User: The target is a bacterial Holliday junction resolvase: MGGQMSRRKGARFERWLVHRFREAMPDGDVRRGLQSRGGEEVPDVDAPPFWVEAKRGRKPNIRGALRQVIEAAPPGRIPIAVVRDDRAEPHVTLTLDDFLDLVAEWWALRSR
The starting antibody Fv is: VH: QITLKESGPTLVKPTQTLTLTCTVSGFSLSIGLIHWIRQPPGKALEWLGVIARLDRLFYNAAFMSRLTITKDNSKNQVVLTMNNMDPVDTATYYCARLDRLIGTFIYWGQGTLVTVSS VL: DIQMTQSPSSLSASVGDRVTITCKASQDIYKALAWYQQKPGKAPKLLIYDAKNLFTGVPDRFSGSGYGTDFTFTISSLQPEDIATYFCQQSRNNTFTFGQGTKLEIK

Modelled complex:
Amino acid sequence: MGGQMSRRKGARFERWLVHRFREAMPDGDVRRGLQSRGGEEVPDVDAPPFWVEAKRGRKPNIRGALRQVIEAAPPGRIPIAVVRDDRAEPHVTLTLDDFLDLVAEWWALRSR
Amino acid sequence: QITLKESGPTLVKPTQTLTLTCTVSGFSLSIGLIHWIRQPPGKALEWLGVIARLDRLFYNAAFMSRLTITKDNSKNQVVLTMNNMDPVDTATYYCARLDRLIGTFIYWGQGTLVTVSS
Amino acid sequence: DIQMTQSPSSLSASVGDRVTITCKASQDIYKALAWYQQKPGKAPKLLIYDAKNLFTGVPDRFSGSGYGTDFTFTISSLQPEDIATYFCQQSRNNTFTFGQGTKLEIK
Repeated sequence: MGGQMSRRKGARFERWLVHRFREAMPDGDVRRGLQSRGGEEVPDVDAPPFWVEAKRGRKPNIRGALRQVIEAAPPGRIPIAVVRDDRAEPHVTLTLDDFLDLVAEWWALRSR
Repeated sequence: QITLKESGPTLVKPTQTLTLTCTVSGFSLSIGLIHWIRQPPGKALEWLGVIARLDRLFYNAAFMSRLTITKDNSKNQVVLTMNNMDPVDTATYYCARLDRLIGTFIYWGQGTLVTVSS
Repeated sequence: DIQMTQSPSSLSASVGDRVTITCKASQDIYKALAWYQQKPGKAPKLLIYDAKNLFTGVPDRFSGSGYGTDFTFTISSLQPEDIATYFCQQSRNNTFTFGQGTKLEIK
């Protein structure tokens, strides 16, 4: 019951995240990662430039999810962990350096 | 002003080890990743590799046995070491900064021609 | 590895001509393609990213299109200063593969 329910929650969460990323980036190439590729690392959600680890469940391990995505992501991608506790809002976690990289881009656009 | 500059020997004998240094000015290595890319005369650019966060090395499989990339944040330098040089390794060597938001190399060094010959 | 095949390898055209260069990827790279200009003895200069987006400061006579495996780069009206080699670069898998280039000359 619990393990099967958790996998269905995770899959539904990933599909929901794909929808949300597509809303924010209408021309983006956003999709769920497909495990059918031999040996290639894939994210839970592929949302260039982001490489997304998605965790859904009771008391998700936020630091573990971030560590996992940092270790998996290729060097040209921005690793982020999106986690949701039961009955809570989803949160995104990334490194401070990656966040400030995004802030610098937003700030440059405002200075136009 | 952001600049990248390659330095090192311009002539290397076959079997010797090449060491090239990329010095970054006007910017900290903590902000972006420096990649090594080479261009043999009259041929396509070849990506060599990058040292990423946590000192993880990502490199072109064709060069993996000969290639080492290190960095020194205090000197703003990234160093390429390539063992067992051969005349086919004659090329202009560039360091370049990847912009991860658009997936492209925006800042390039001017390049240094390395000739491998007896 | 994703192979990038570019055609033609060289091209001669007159000022004012429309110039078209193509790149083909050996597998789907979605829109993860850039176009560069390289003049002799100089480092490459970015022109176009994400297949069709003009980089800041690049003249609007340059354009790009395509998705998946087939990509096109166009100069709408060739200028004397456009003499250079042009090449594509894929970035889907972050192993970065470059086309062999198209040398563009003025007749």
How does it sit?

Reply: All structures and binding effects here are computed rather than measured, so they may be mistaken. H: and L: mark the heavy and light chains, each numbered sequentially; unprefixed residues are the target's.

CDR-H2 covers the stretch from Ile70 to Pro75, with H:Arg53 reaching Thr95 and Asp98. CDR-H3 lies between Gly76 and the acidic helix bearing Asp101 and Glu105. CDR-L1 meets the loop around Asp27 and Asp29. This design is the initial baseline.

User: What does H:R100H do?

Reply: In CDR-H3, H:Arg100 forms salt bridges with Asp98 and Asp101, hydrogen-bonds to the Arg77 backbone and rests against Gly76 and Ile78. The mutation is predicted to be harmless, and the baseline stays. Histidine keeps Ile78 and hydrogen-bonds to Asp101 and Glu105, perhaps offsetting the lost salt bridges.

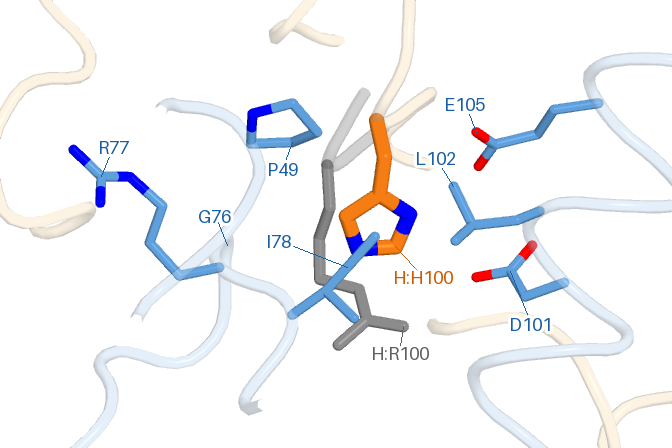
H:R100H near Ile78, Asp101 and Glu105, with the old side chain gray, the new one orange and target residues blue. Each close-up shows one of several predicted models, with close polar atoms joined by dashes; the text follows the consensus of the predictions, so the two can differ.

User: And H:L101Y, next door?

Reply: H:Leu101 leans on Glu105. Predicted affinity holds level, so leucine stays. Tyrosine adds Ile78, Leu102 and a hydrogen bond to Asp101, suggesting room for a ring but little benefit from one.

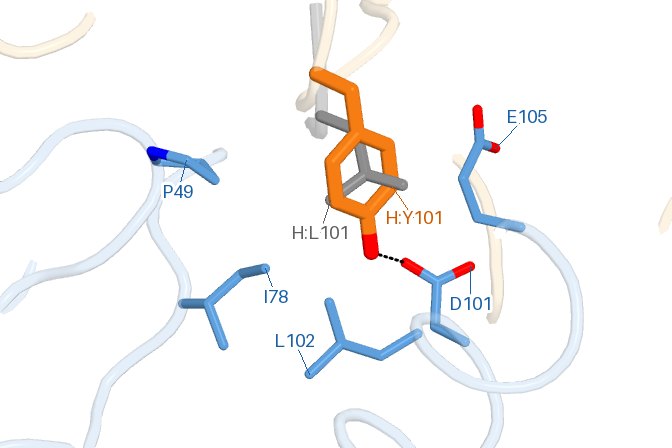
H:L101Y with Ile78, Asp101, Leu102 and Glu105.

User: What about H:L98V?

Reply: H:Leu98 in CDR-H3 only grazes Gly76. Valine is predicted to weaken binding and is dropped. No reliable pose emerges, so contacts cannot explain the loss; leucine may support the loop's shape.

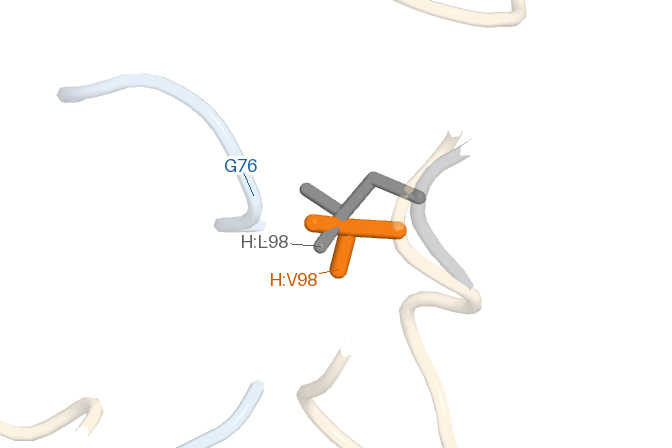
H:L98V beside Gly76.

User: How does H:F58M fare?

Reply: H:Phe58 in CDR-H2 lies against Pro75. The variant roughly ties with the baseline and is not kept. Methionine still covers Pro75, and H:Trp47 replaces H:Val50 against it, so another nonpolar arrangement seems adequate.

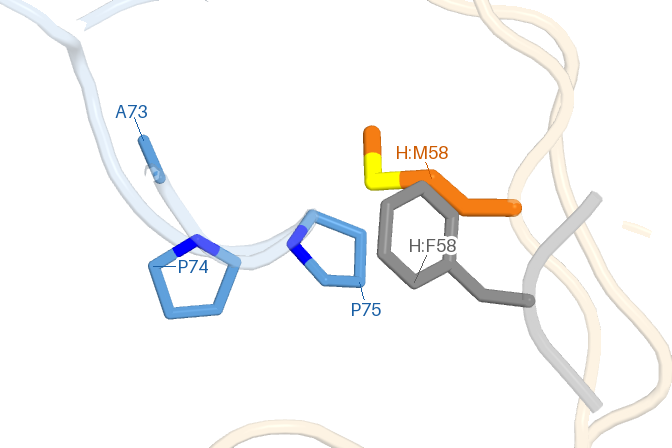
H:F58M near Ala73, Pro74 and Pro75.

User: What happens with L:A32Y?

Reply: L:Ala32 in CDR-L1 has no consistent target contact. Predicted affinity rises, making this the baseline. Tyrosine reaches Pro48 and hydrogen-bonds to the Asp29 backbone. L:Tyr30 also gains a bond to Asp29, though L:Lys31 loses hydrogen bonds to that loop. The long side chain probably fills space that alanine leaves empty.

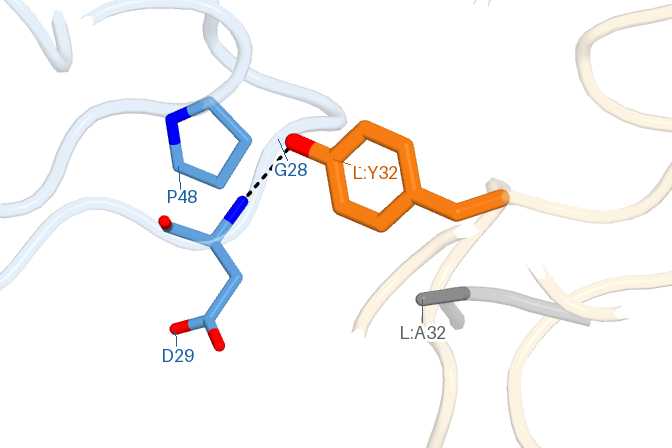
L:A32Y with Gly28, Asp29 and Pro48.

User: And H:L98W?

Reply: H:Leu98 now brushes Pro75 and Gly76. Tryptophan is inferior by the score and is set aside. It does settle against Gly76, so the cost may lie in fitting its bulk within the antibody.

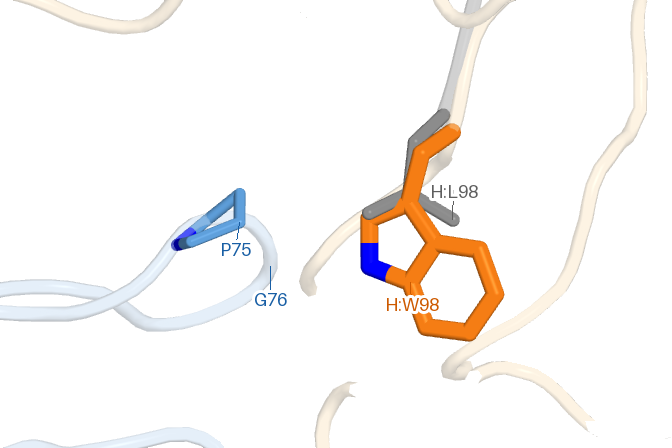
H:L98W beside Pro75 and Gly76.

User: What does L:N94D change?

Reply: L:Asn94 in CDR-L3 touches Pro74. Predicted affinity is about the same, and asparagine remains. Aspartate keeps Pro74 and adds a salt bridge to Arg77, whose value may be cancelled by the cost of stripping water from the charges.

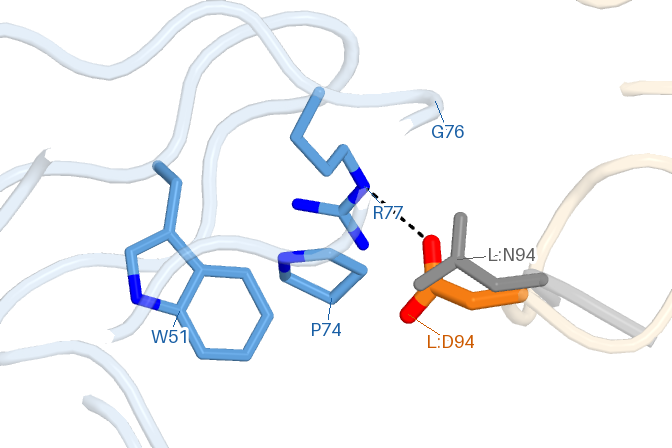
L:N94D near Trp51, Pro74 and Arg77.

User: What about H:I31L together with H:L98R?

Reply: H:Ile31 in CDR-H1 contacts Asp97, while H:Leu98 skims Pro75 and Gly76. The pair is predicted to impair binding severely and is discarded. There is no dependable pose, and neither mutation is isolated, though the result fits the earlier losses on replacing H:Leu98.

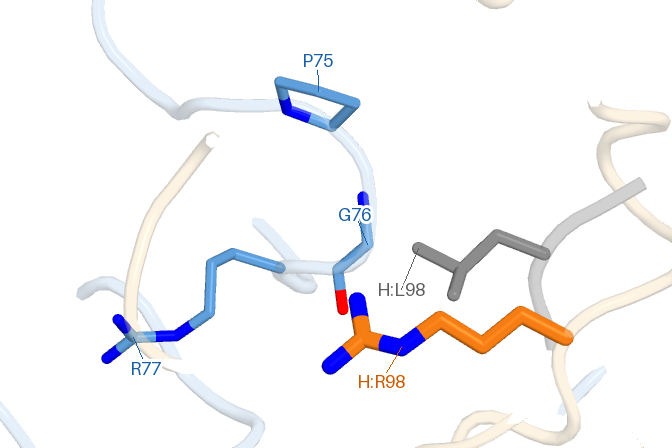
H:L98R with Pro75, Gly76 and Arg77.

User: How about L:R92D?

Reply: L:Arg92 in CDR-L3 pairs with Asp29 and Asp46 but also sits near the positive Arg31 and Arg77. Reversing its charge is predicted to be harmful, so arginine stays. Aspartate gives up the salt bridges and lies near Asp29, which probably repels it.

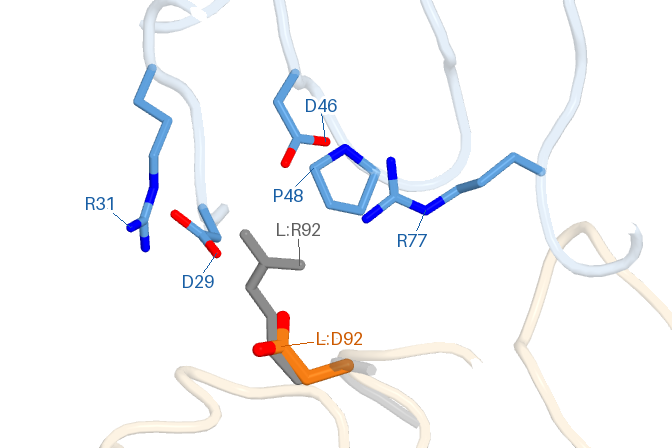
L:R92D among Asp29, Arg31, Asp46 and Arg77.

User: And L:Y30K?

Reply: L:Tyr30 in CDR-L1 lies against Asp29 and hydrogen-bonds to it. Predicted affinity falls sharply, and the baseline stands. Lysine makes a salt bridge with Asp29, but L:Tyr32 and L:Tyr67 lose their bonds to the target backbone. The ring may position its neighbours in a way that a matching charge cannot.

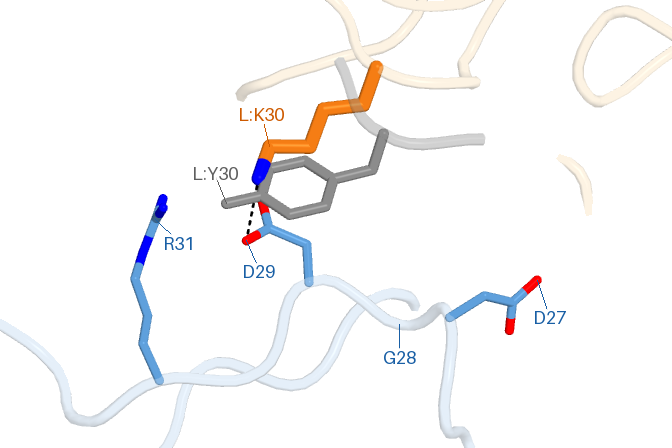
L:Y30K near Asp27, Asp29 and Arg31.

User: What follows from L:Y32N?

Reply: L:Tyr32 holds Pro48 and the Asp29 backbone. Asparagine is far inferior by the score, so tyrosine is retained. The shorter residue makes no lasting contact, and L:Tyr30 loses its bond to Asp29. A polar group apparently needs enough reach to be useful here.

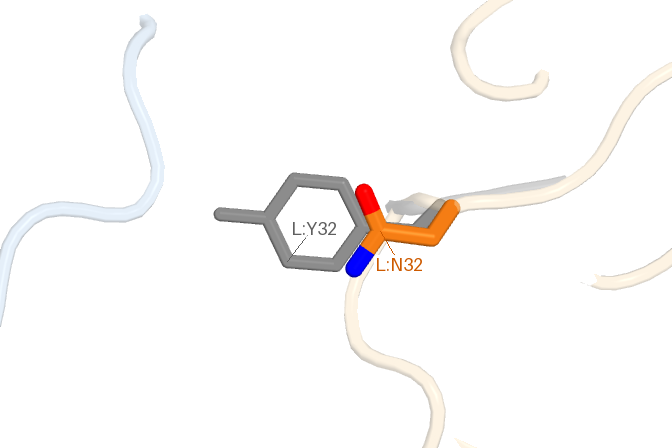
L:Y32N, with the old binder laid onto the new pose and no target residue close enough to draw.

User: What about H:L101F with L:Y30V?

Reply: H:Leu101 touches Ile78, Leu102 and Glu105, and L:Tyr30 bonds to Asp29. This step is predicted to weaken binding greatly and is not adopted. Phenylalanine keeps leucine's partners and adds Asp101. Valine touches Asp29 without the hydrogen bond, and the bridge from L:Arg92 to Asp46 disappears. The earlier single mutations cast suspicion on losing L:Tyr30, but this pair cannot settle it.

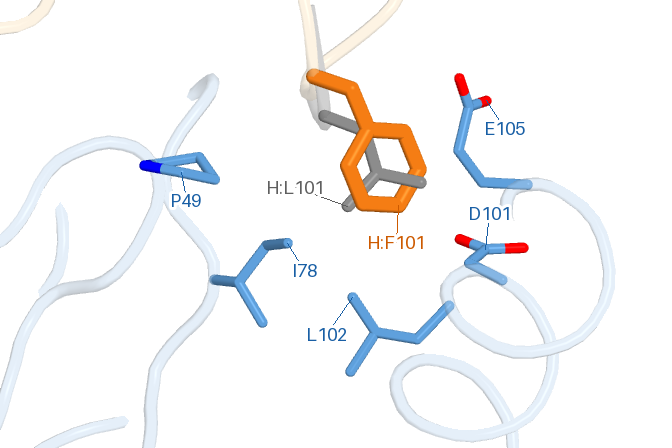
H:L101F with Ile78, Asp101, Leu102 and Glu105.

User: What does H:D99F do?

Reply: H:Asp99 in CDR-H3 sits close to Glu105, which is also negative. The mutation is predicted to improve binding and joins the baseline. Phenylalanine lies along the helix against Glu105 and Ala108, probably both relieving repulsion and adding nonpolar contact.

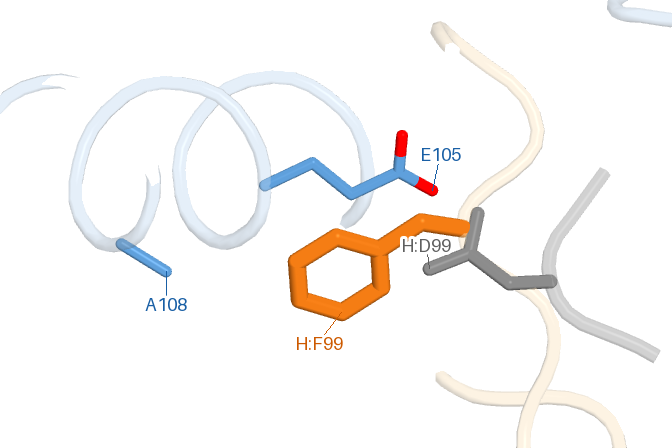
H:D99F beside Glu105 and Ala108.

User: And H:R56Q with H:R100S?

Reply: H:Arg56 in CDR-H2 bonds to the backbone of Ile70, Glu71 and Ala73, while H:Arg100 bridges to Asp98 and Asp101. Predicted affinity falls, so both arginines stay. Glutamine keeps only the Glu71 bond; serine retains Ile78 and a main-chain bond to Glu105 but has no salt bridges. Lost polar contacts are a plausible cause, though each mutation's share is unknown.

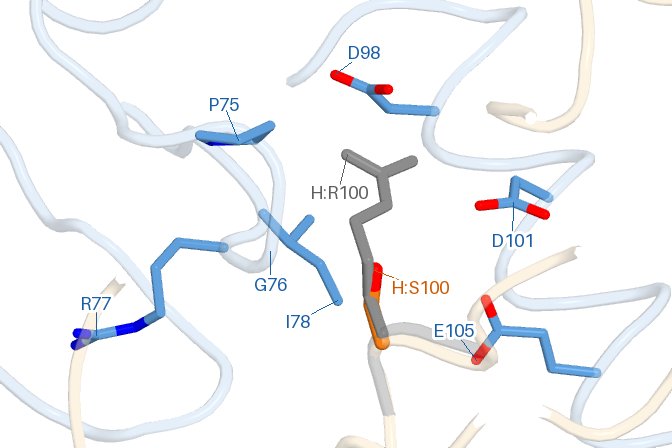
H:R100S near Ile78, Asp98, Asp101 and Glu105.

User: How does L:F96Y compare?

Reply: L:Phe96 in CDR-L3 scarcely reaches Gly76. The change is predicted to be neutral and is not carried forward. Tyrosine's contact is just as faint, and its hydroxyl appears to find no target partner.

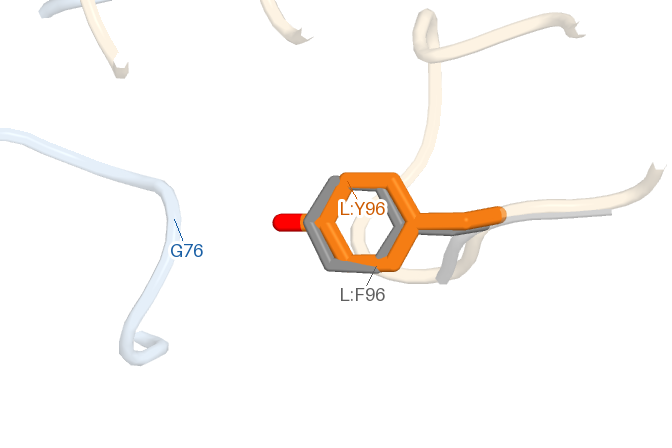
L:F96Y beside Gly76.

User: What about H:R56H with H:F58Y?

Reply: H:Arg56 bonds to the backbone around Glu71, and H:Phe58 covers Pro74 and Pro75. Predicted affinity hardly moves, leaving the baseline in place. Histidine touches Glu71 without those bonds, while tyrosine keeps the prolines and bonds to the Ala73 backbone. Loss and gain may balance.

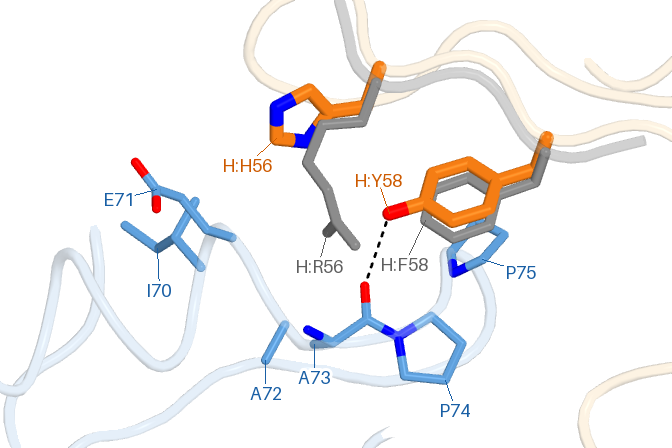
H:R56H and H:F58Y near Glu71, Ala73, Pro74 and Pro75.

User: And H:L101P?

Reply: H:Leu101 rests on Leu102 and Glu105, and its backbone hydrogen-bonds to Glu105. Proline is predicted to impair binding and is dropped. It touches Ile78, Asp101 and Leu102 but loses Glu105. Unlike leucine or the tolerated tyrosine, proline has no backbone NH to donate, and it may also bend the loop.

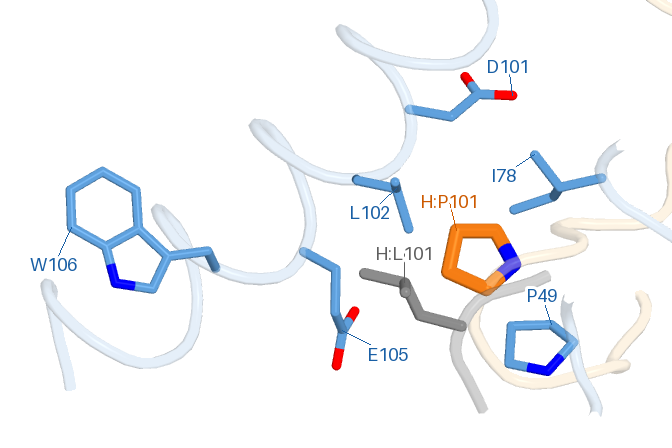
H:L101P with Ile78, Asp101, Leu102 and Glu105.

User: What happens with H:I31K and H:H35W?

Reply: In CDR-H1, H:Ile31 now contacts Leu100 and Asp101, while H:His35 has no stable target partner. The pair is predicted to strengthen binding and becomes the baseline. Lysine merely brushes Asp97, whereas tryptophan presses against Pro75. H:Leu33 also meets Pro75, and H:Leu98 closes on Gly76. A snugger fit around this loop may explain the gain, but neither mutation can be credited alone.

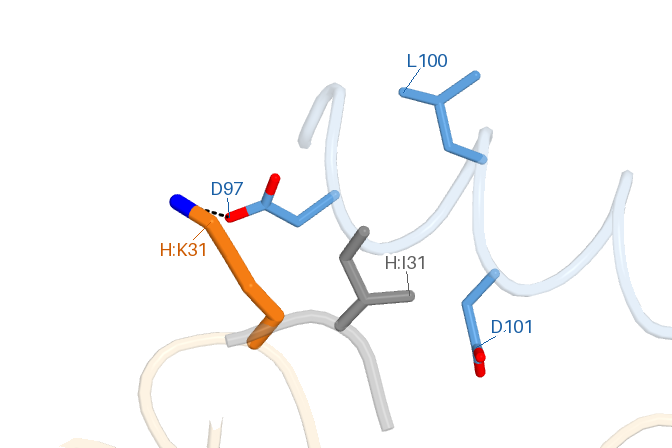
H:I31K near Asp97, Leu100 and Asp101.

User: Which design ranks highest overall?

Reply: The one carrying L:A32Y, H:D99F, H:I31K and H:H35W: VH: QITLKESGPTLVKPTQTLTLTCTVSGFSLSKGLIWWIRQPPGKALEWLGVIARLDRLFYNAAFMSRLTITKDNSKNQVVLTMNNMDPVDTATYYCARLFRLIGTFIYWGQGTLVTVSS VL: DIQMTQSPSSLSASVGDRVTITCKASQDIYKYLAWYQQKPGKAPKLLIYDAKNLFTGVPDRFSGSGYGTDFTFTISSLQPEDIATYFCQQSRNNTFTFGQGTKLEIK
Its predicted affinity is far above that of the start, and its interface is modelled with confidence.

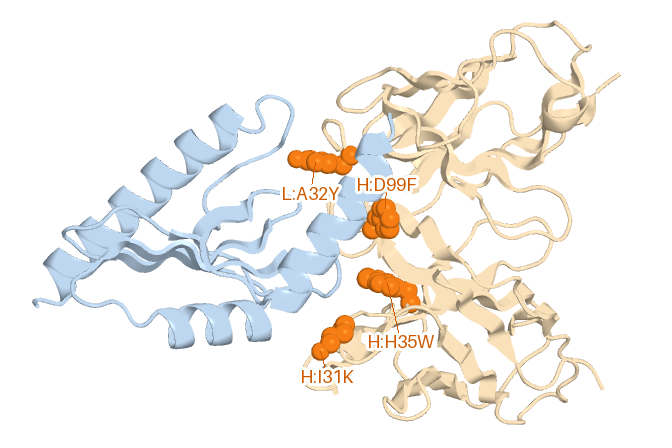
The whole final complex, with the target pale blue, the binder pale orange and side chains that differ from the start as orange spheres.

User: What does this target want from a binder?

Reply: At the Asp29 loop, the predictions favor tyrosines at L:30 and L:32, which combine reach, packing and hydrogen bonding, with L:Arg92 pairing with Asp29 and Asp46. Around Pro75 and Gly76, they favor a nonpolar cradle that retains H:Leu98 and includes H:Phe58, where methionine also serves, and H:Trp35, assessed only alongside H:Lys31.

Along the acidic helix, they favor phenylalanine over aspartate at H:99, a side chain at H:100 that can bond to the acids, such as arginine or histidine, and leucine or tyrosine at H:101.

They disfavor giving up either CDR-L1 tyrosine, reversing the charge at L:92, replacing H:Leu98, putting proline at H:101, or trading both H:Arg56 and H:Arg100 for shorter neutral residues. An added salt bridge or hydrogen bond does not by itself ensure higher predicted affinity.